Q: The target is UPF0147 protein DRN87_00025, from the TACK group.

Target sequence: MPRKISKEEIKQRIEEAVKILNTIANNRQIPRNIRRTAEETINLLHDESLTPATRAASAIQAIENMAYDPNMPLFARMWVWKAVALLEVIKD

Starting nanobody, numbered sequentially along the chain: QLQLVESGGGLVQAGGSLRLSCTASGSTGVAGWFRQGPGKEREFVAVILWAGGRKYYVDSVKGRFTISRDNAKNTLYLQMNSLKSEDTAVYYCAAIGENDLENFYWGKGTRVTVSS

This is the structural model for those sequences.
């Protein structure tokens, strides 16, 4: 990937991913275990003791677990894939 | 408004192969395939993310189906090998536009029938 993203773009992408995860965490039609994972992932993305790349990579792993849950509603699956797409470009 | 047009569906014998195509009217950031079998709800099949090229599949198609895209043509592909009768479904292309991350777009679907 030839383009480097700015620190400001990194913050914006994390912020947008957090908005998606909050929508999941607060949607009572989504199973509790998935909502809990979304909350934990938000906390991870806010952990400024970690580099943005570490936060993004760890968050993607957690989001993948949500996306593969057989009880994940169809309407929410594309939300989590959108969150991965926002984060996947954040690298060292 | 992003428009998605699927093609490539048809009747194929079990064990055979088929390639689906989906042409988008503009750039996509996330694109994938879903399917709806007889009497079932629509289910996720495969997705590809544009930036890193990450690909995700439902377990039942891993090793048999391959998702890919041609960014120059705004075209998404699904190569389906070793087809089973359980793969019979209407296959839908789905995408999020590159600049329209709040809207999710569906194609009209293309039918795949796998006969024994």
């Amino acid at each position: 990937m030839p383009r480097k993203i700015s620190k400001e773009e990194i913050k914006q992408r994390i912020e947008e991913a957090v908005k998606i995860l909050n929508t999941i965490a607060n949607n009572r039609q989504i199973p509790r275990n998935i909502r809990r994972t979304a909350e934990e992932t938000i906390n991870l993305l806010h952990d400024e003791s970690l580099t943005p790349a570490t936060r993004a990579a760890s968050a993607i792993q957690a989001i993948e677990n949500m996306a593969y849950d057989p009880n994940m509603p169809l309407f929410a699956r594309m939300w989590v894939w959108k969150a991965v797409a926002l984060l996947e470009v954040i690298k060292d | 408004q992003l428009q998605l047009v699927e093609s490539g569906g048809g009747l194929v014998q079990a064990g055979g192969s088929l390639r689906l195509s989906c042409t988008a009217s503009g750039s996509t950031g996330v694109a994938g395939w879903f399917r709806q079998g007889p009497g079932k709800e629509r289910e996720f099949v495969a997705v590809i993310l544009w930036a890193g090229g990450r690909k995700y599949y439902v377990d039942s198609v891993k090793g048999r189906f391959t998702i890919s895209r041609d960014n120059a043509k705004n075209t998404l592909y699904l190569q389906m090998n070793s087809l089973k009768s359980e793969d019979t479904a209407v296959y839908y292309c789905a995408a999020i536009g590159e600049n329209d991350l709040e809207n999710f777009y569906w194609g009209k679907g293309t039918r795949v029938t796998v006969s024994s």

A: All structures and binding effects here are computed, not measured.

Q: How does a binder with tyrosine in place of Arg54 compare with the starting parent sequence?

A: It is predicted to bind far more weakly. The arginine lies against target Ile60 and forms salt bridges with Glu64 and Glu88. A rigid, neutral ring may fit this acidic patch poorly, but the variant has no reliable pose to confirm that.

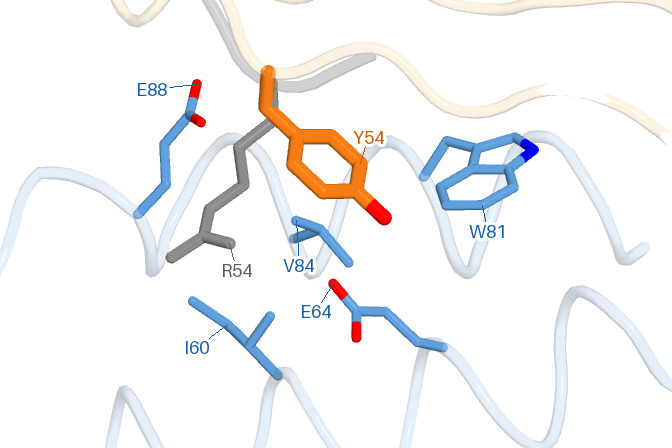
Tyrosine (orange) in place of binder Arg54 (gray), overlaid on the parent pose, with target Ile60, Glu64 and Glu88 (blue). These views use one predicted model apiece and draw its polar contacts as dashes; a bond that most other predictions lack is treated as absent in the text.

Q: Does tyrosine in place of binder Leu49 hold the target more firmly?

A: No, less firmly, by prediction. Leucine touches target Val84, Ala85 and Glu88. Tyrosine loses Ala85, and the pose shifts, rearranging contacts around target Trp81. The ring may be too large for this spot.

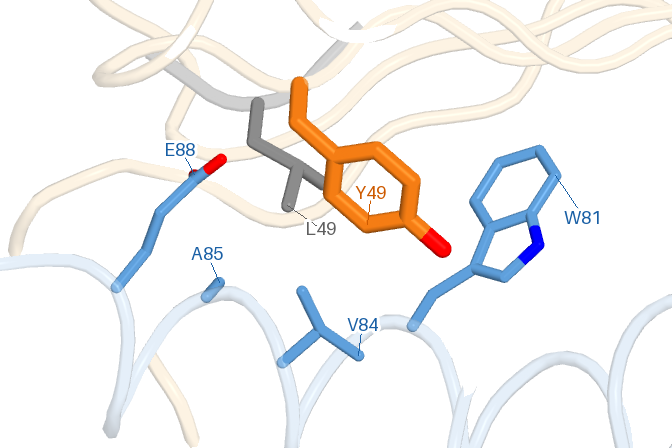
Tyrosine in place of binder Leu49, with target Trp81, Val84, Ala85 and Glu88.

Q: If the binder carries arginine in place of Leu49, does binding strengthen?

A: No, it is expected to weaken sharply, and no dependable pose emerges. Together with tyrosine, this suggests that target Val84 and Ala85 prefer a compact, nonpolar partner.

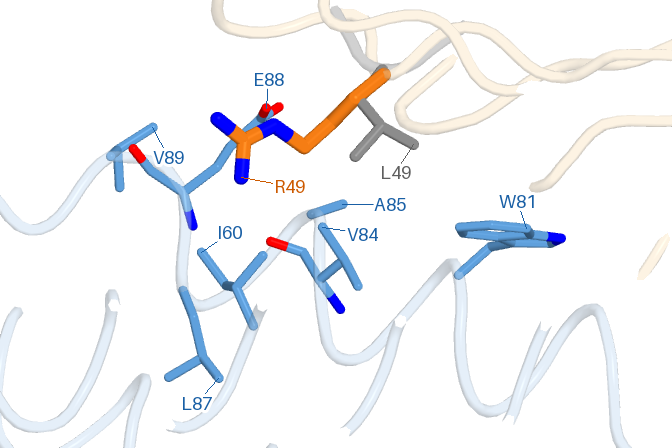
Arginine in place of binder Leu49, overlaid on the parent pose, with target Val84, Ala85 and Glu88.

Q: Describe binding with tyrosine in place of binder Leu101.

A: Predicted binding roughly matches the parent sequence. Either side chain rests against target Lys82, so the ring adds no new partner. Leucine stays.

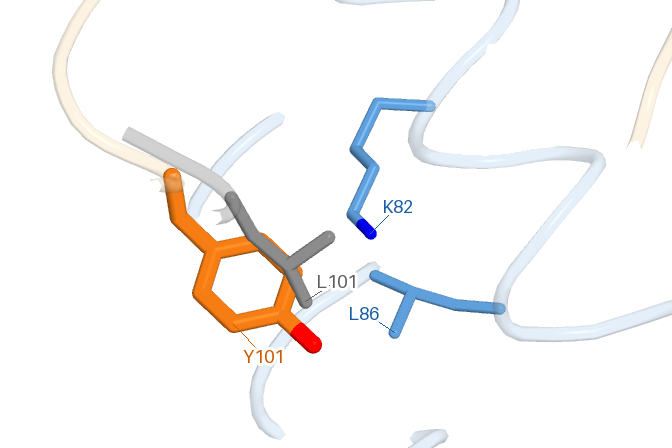
Tyrosine in place of binder Leu101, with target Lys82 and Leu86.

Q: Is the target held more firmly with leucine in place of binder Ile96?

A: No, about as firmly, as modelled. Isoleucine touches target Met78 and Lys82, while leucine keeps only Lys82. A nonpolar side chain of equal size seems tolerated, but isoleucine remains.

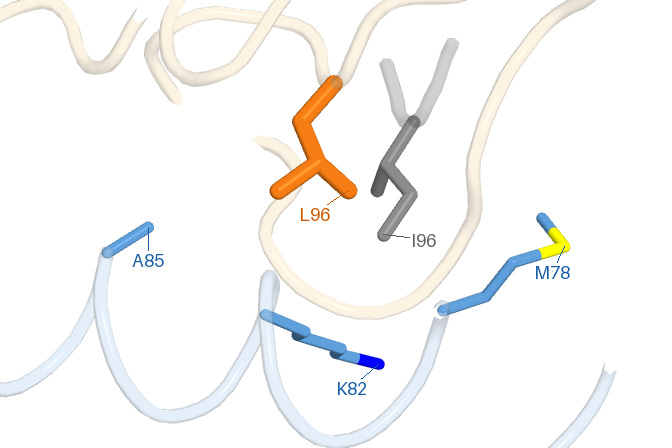
Leucine in place of binder Ile96, with target Met78 and Lys82.

Q: Would serine in place of binder Gly52 strengthen binding?

A: Yes, predicted binding gets much stronger. Glycine hydrogen-bonds to target Glu88 through its backbone, whereas serine offers a hydroxyl, plausibly a better-placed partner for the carboxylate. Elsewhere, binder Leu101 reaches target Glu16 and binder Phe104 reaches target Trp79, while binder Arg54 keeps its salt bridge to Glu88 but stops packing against it. This design becomes the parent sequence.

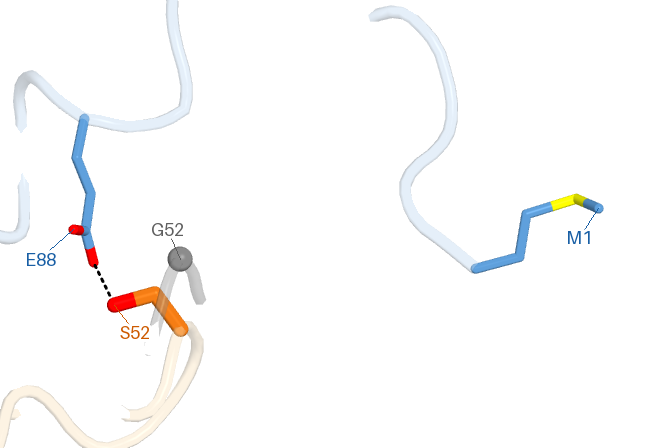
Serine in place of binder Gly52, with target Met1 and Glu88.

Q: How does serine in place of binder Arg54 compare with this parent sequence?

A: It is predicted to bind about equally well. Salt bridges with target Glu64 and Glu88 give way to a hydrogen bond with Glu88. The charge thus seems dispensable, at least alongside binder Ser52, and tyrosine's earlier trouble may lie in its shape. Arginine is retained.

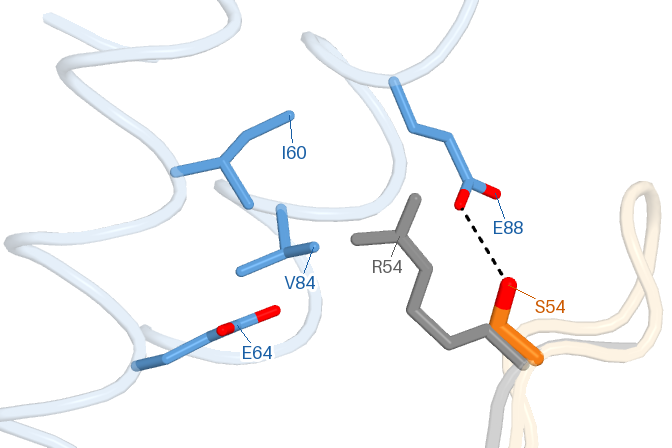
Serine in place of binder Arg54, with target Glu64 and Glu88.

Q: Does proline in place of binder Ala31 give a firmer hold?

A: No, the computed hold is far weaker. Alanine only grazes target Met78, and proline makes no lasting contact. Binder Phe44 gains target Trp81, but binder Leu49, Arg54 and Leu101 lose their links to target Trp81, Glu88 and Glu16, respectively. Proline may distort the backbone that positions other residues.

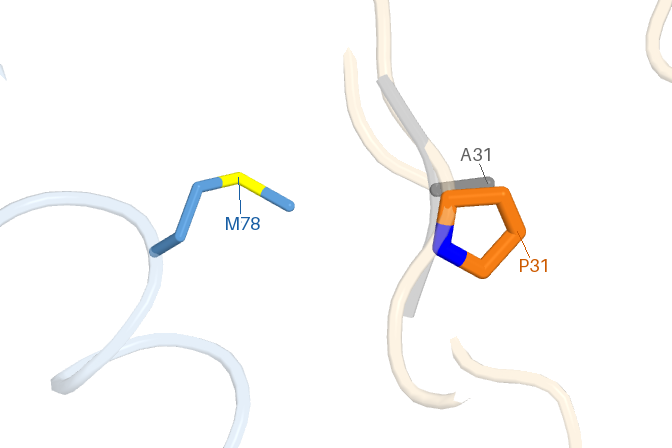
Proline in place of binder Ala31, with target Met78.

Q: If the binder has tyrosine in place of Ile96, is binding stronger?

A: No, it is predicted to weaken greatly. Tyrosine keeps target Met78 and Lys82 but loses Trp79, which isoleucine touches in this parent sequence. Despite gains elsewhere, binder Val30 and Glu98 both lose target Lys82. Since leucine is tolerated, the ring's bulk is a likely cause.

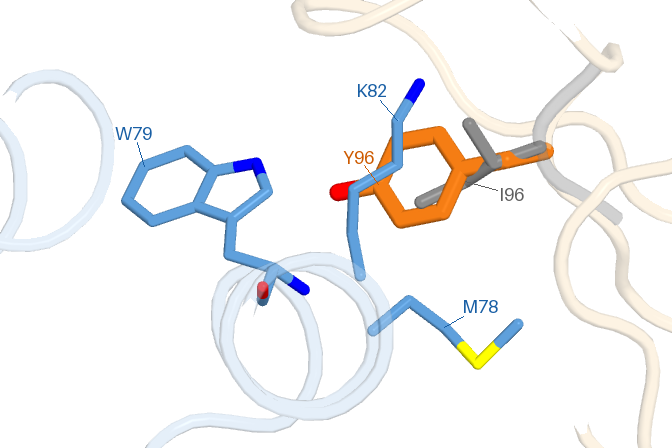
Tyrosine in place of binder Ile96, with target Met78, Trp79 and Lys82.

Q: Describe binding with tryptophan in place of binder Gly32.

A: Modelled binding is far weaker. Tryptophan presses against target Met78, which glycine scarcely reaches, and some other contacts form. However, binder Val30 loses target Met78 and Lys82, and binder Arg42 loses target Leu74. The large ring probably crowds its neighbours.

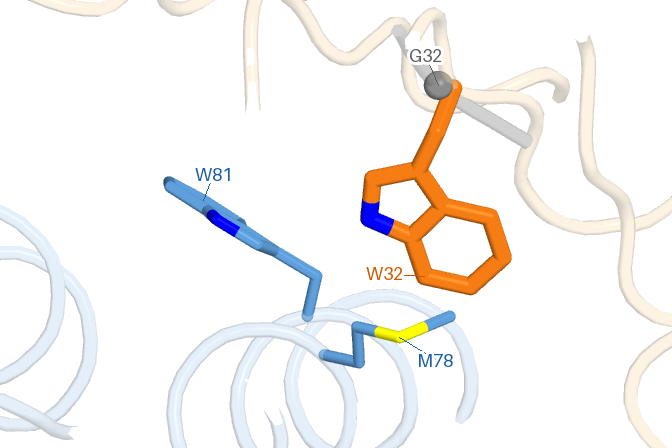
Tryptophan in place of binder Gly32, with target Met78 and Trp81.

Q: Does phenylalanine in place of binder Glu102 leave the target more firmly bound?

A: Yes, more firmly, by prediction. Glutamate just brushes target Trp79. Phenylalanine settles against target Lys19, Ile20, Thr23 and Trp79, and its backbone hydrogen-bonds to Trp79. This largely nonpolar patch probably suits a ring better than a charge. The backbone of binder Asp100 also gains a hydrogen bond to target Lys82. The replacement joins Ser52 in the parent sequence.

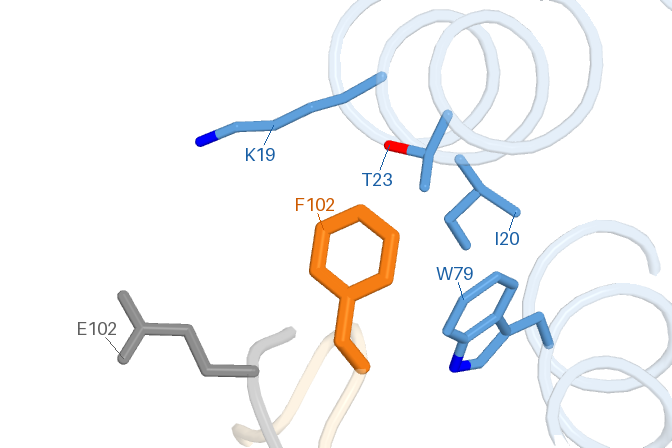
Phenylalanine in place of binder Glu102, with target Lys19, Ile20, Thr23 and Trp79.

Q: Would binding strengthen with threonine in place of binder Phe104?

A: Yes, it is expected to strengthen. Phenylalanine touches target Phe75, Met78 and Trp79, and threonine only Met78. However, binder Ile96 regains target Trp79, and the backbone of binder Gly97 hydrogen-bonds to target Lys82. The smaller side chain may let the loop sit better. This replacement is carried forward too.

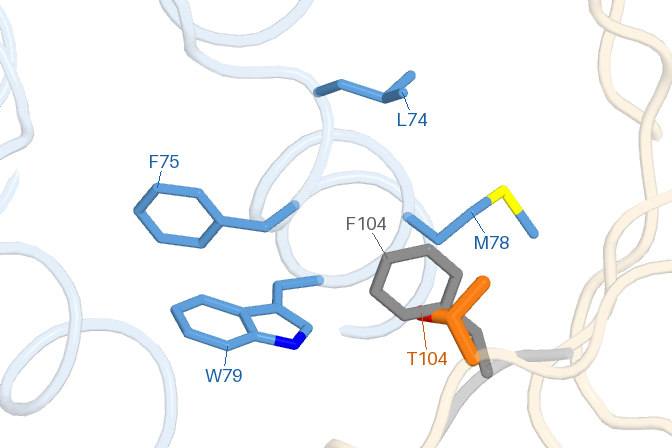
Threonine in place of binder Phe104, with target Phe75, Met78 and Trp79.

Q: How does the design with tyrosine in place of binder Ser52 bind?

A: Much as the parent sequence does, according to the prediction. The hydrogen bond to target Glu88 is exchanged for packing against Glu88 and Val89, which may compensate. Serine stays.

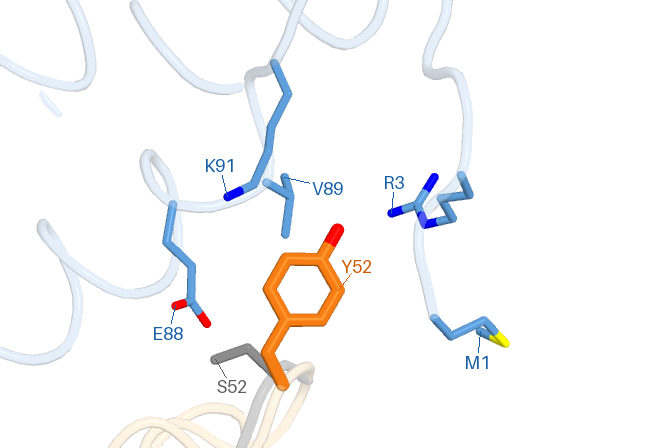
Tyrosine in place of binder Ser52, with target Glu88 and Val89.

Q: Is the hold firmer with tyrosine in place of binder Val30?

A: No, it is modelled as less firm. Tyrosine keeps valine's contacts with target Met78, Trp81 and Lys82, adds Ala85 and hydrogen-bonds to the Met78 backbone, while binder Leu49 loses Ala85. These contacts do not clearly explain the decline.

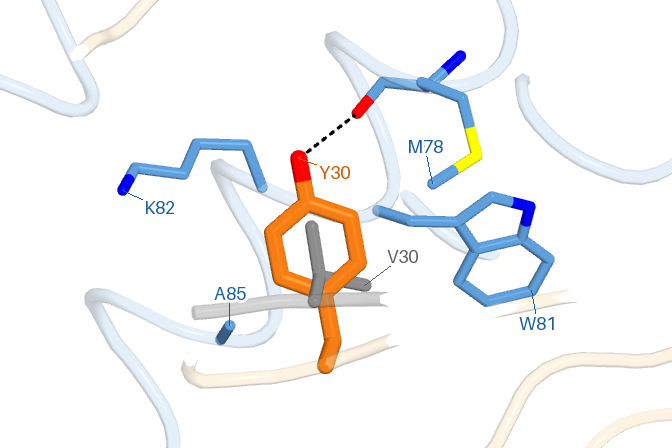
Tyrosine in place of binder Val30, with target Met78, Trp81, Lys82 and Ala85.

Q: If the binder carries leucine in place of Phe102, does binding get stronger?

A: No, predicted binding stays about the same. Leucine loses target Lys19 but keeps Ile20, Thr23 and Trp79, along with the backbone hydrogen bond. Nonpolar character seems to matter more than aromaticity. Phenylalanine remains.

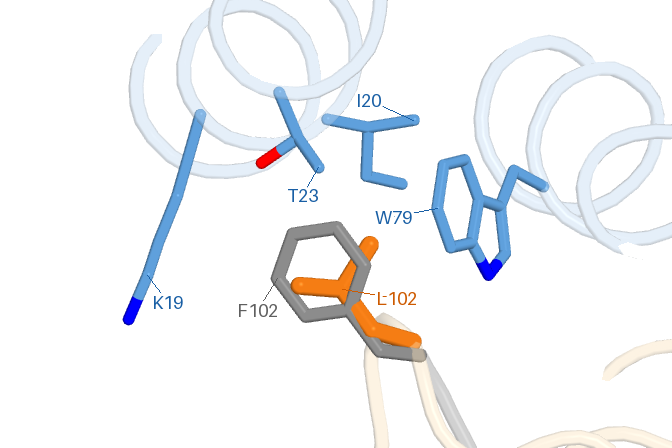
Leucine in place of binder Phe102, with target Lys19, Ile20, Thr23 and Trp79.

Q: Describe binding with valine in place of binder Glu98.

A: Computed binding is essentially unchanged. Both residues hydrogen-bond to target Lys82 through the backbone, which may be why the side chain matters little. Glutamate is kept.

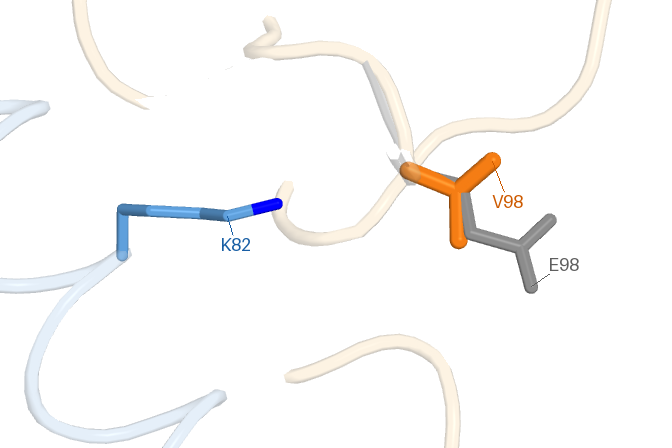
Valine in place of binder Glu98, with target Lys82.

Q: Does phenylalanine in place of binder Tyr56 hold the target more firmly?

A: No, about as firmly, by prediction. The hydrogen bond to target Glu64 and the contact with Tyr68 disappear, but the ring still lies against target Glu64 and Trp81. The hydroxyl appears optional, though tyrosine stays.

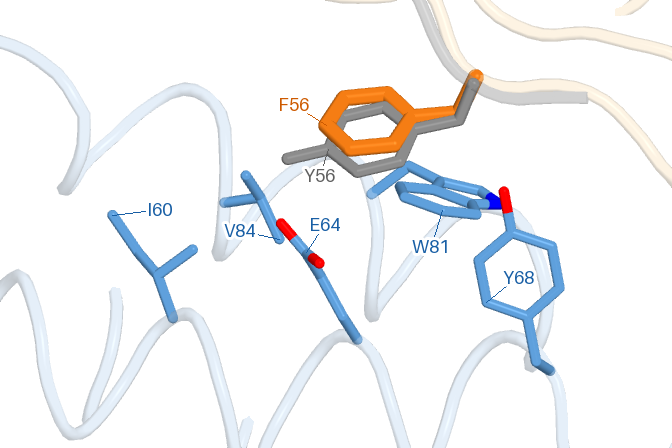
Phenylalanine in place of binder Tyr56, with target Glu64, Tyr68 and Trp81.

Q: Which design ranks highest overall?

A: The binder with serine in place of Gly52, phenylalanine in place of Glu102 and threonine in place of Phe104. It is predicted to bind far better than the start, with a confidently modelled interface.

Its sequence: QLQLVESGGGLVQAGGSLRLSCTASGSTGVAGWFRQGPGKEREFVAVILWASGRKYYVDSVKGRFTISRDNAKNTLYLQMNSLKSEDTAVYYCAAIGENDLFNTYWGKGTRVTVSS

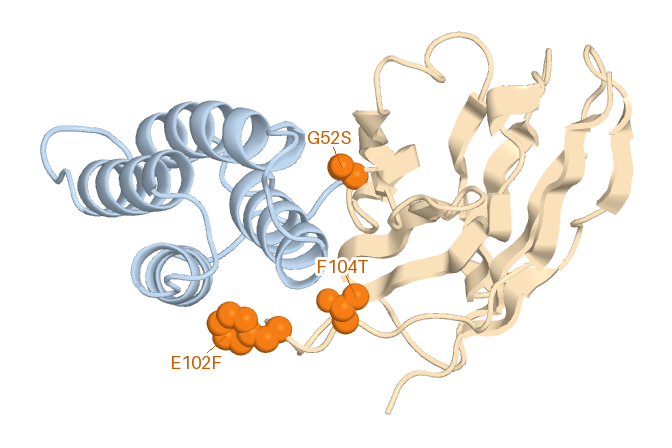
The whole final complex, with the target pale blue, the binder pale orange and side chains that differ from the start as orange spheres.

Q: What does this target want from a binder?

A: The predictions favor compact nonpolar side chains at binder positions 30, 49 and 96, against the target helix bearing Met78, Trp81, Lys82 and Ala85. Binder Phe34, Phe44 and Val47 add packing, though no design varies them, and either tyrosine or phenylalanine serves at 56. The binder's loop backbone at 97, 98 and 100 hydrogen-bonds to target Lys82.

They also favor serine or tyrosine at binder position 52, beside target Glu88; phenylalanine or leucine at 102, against target Ile20, Thr23 and Trp79; and threonine over phenylalanine at 104. Arginine or serine suits binder position 54.

In the binder, they disfavor tyrosine at 30, 49, 54 or 96, arginine at 49, proline at 31 and tryptophan at 32. At the centre of this interface, extra bulk tends to weaken predicted binding even when it adds contacts.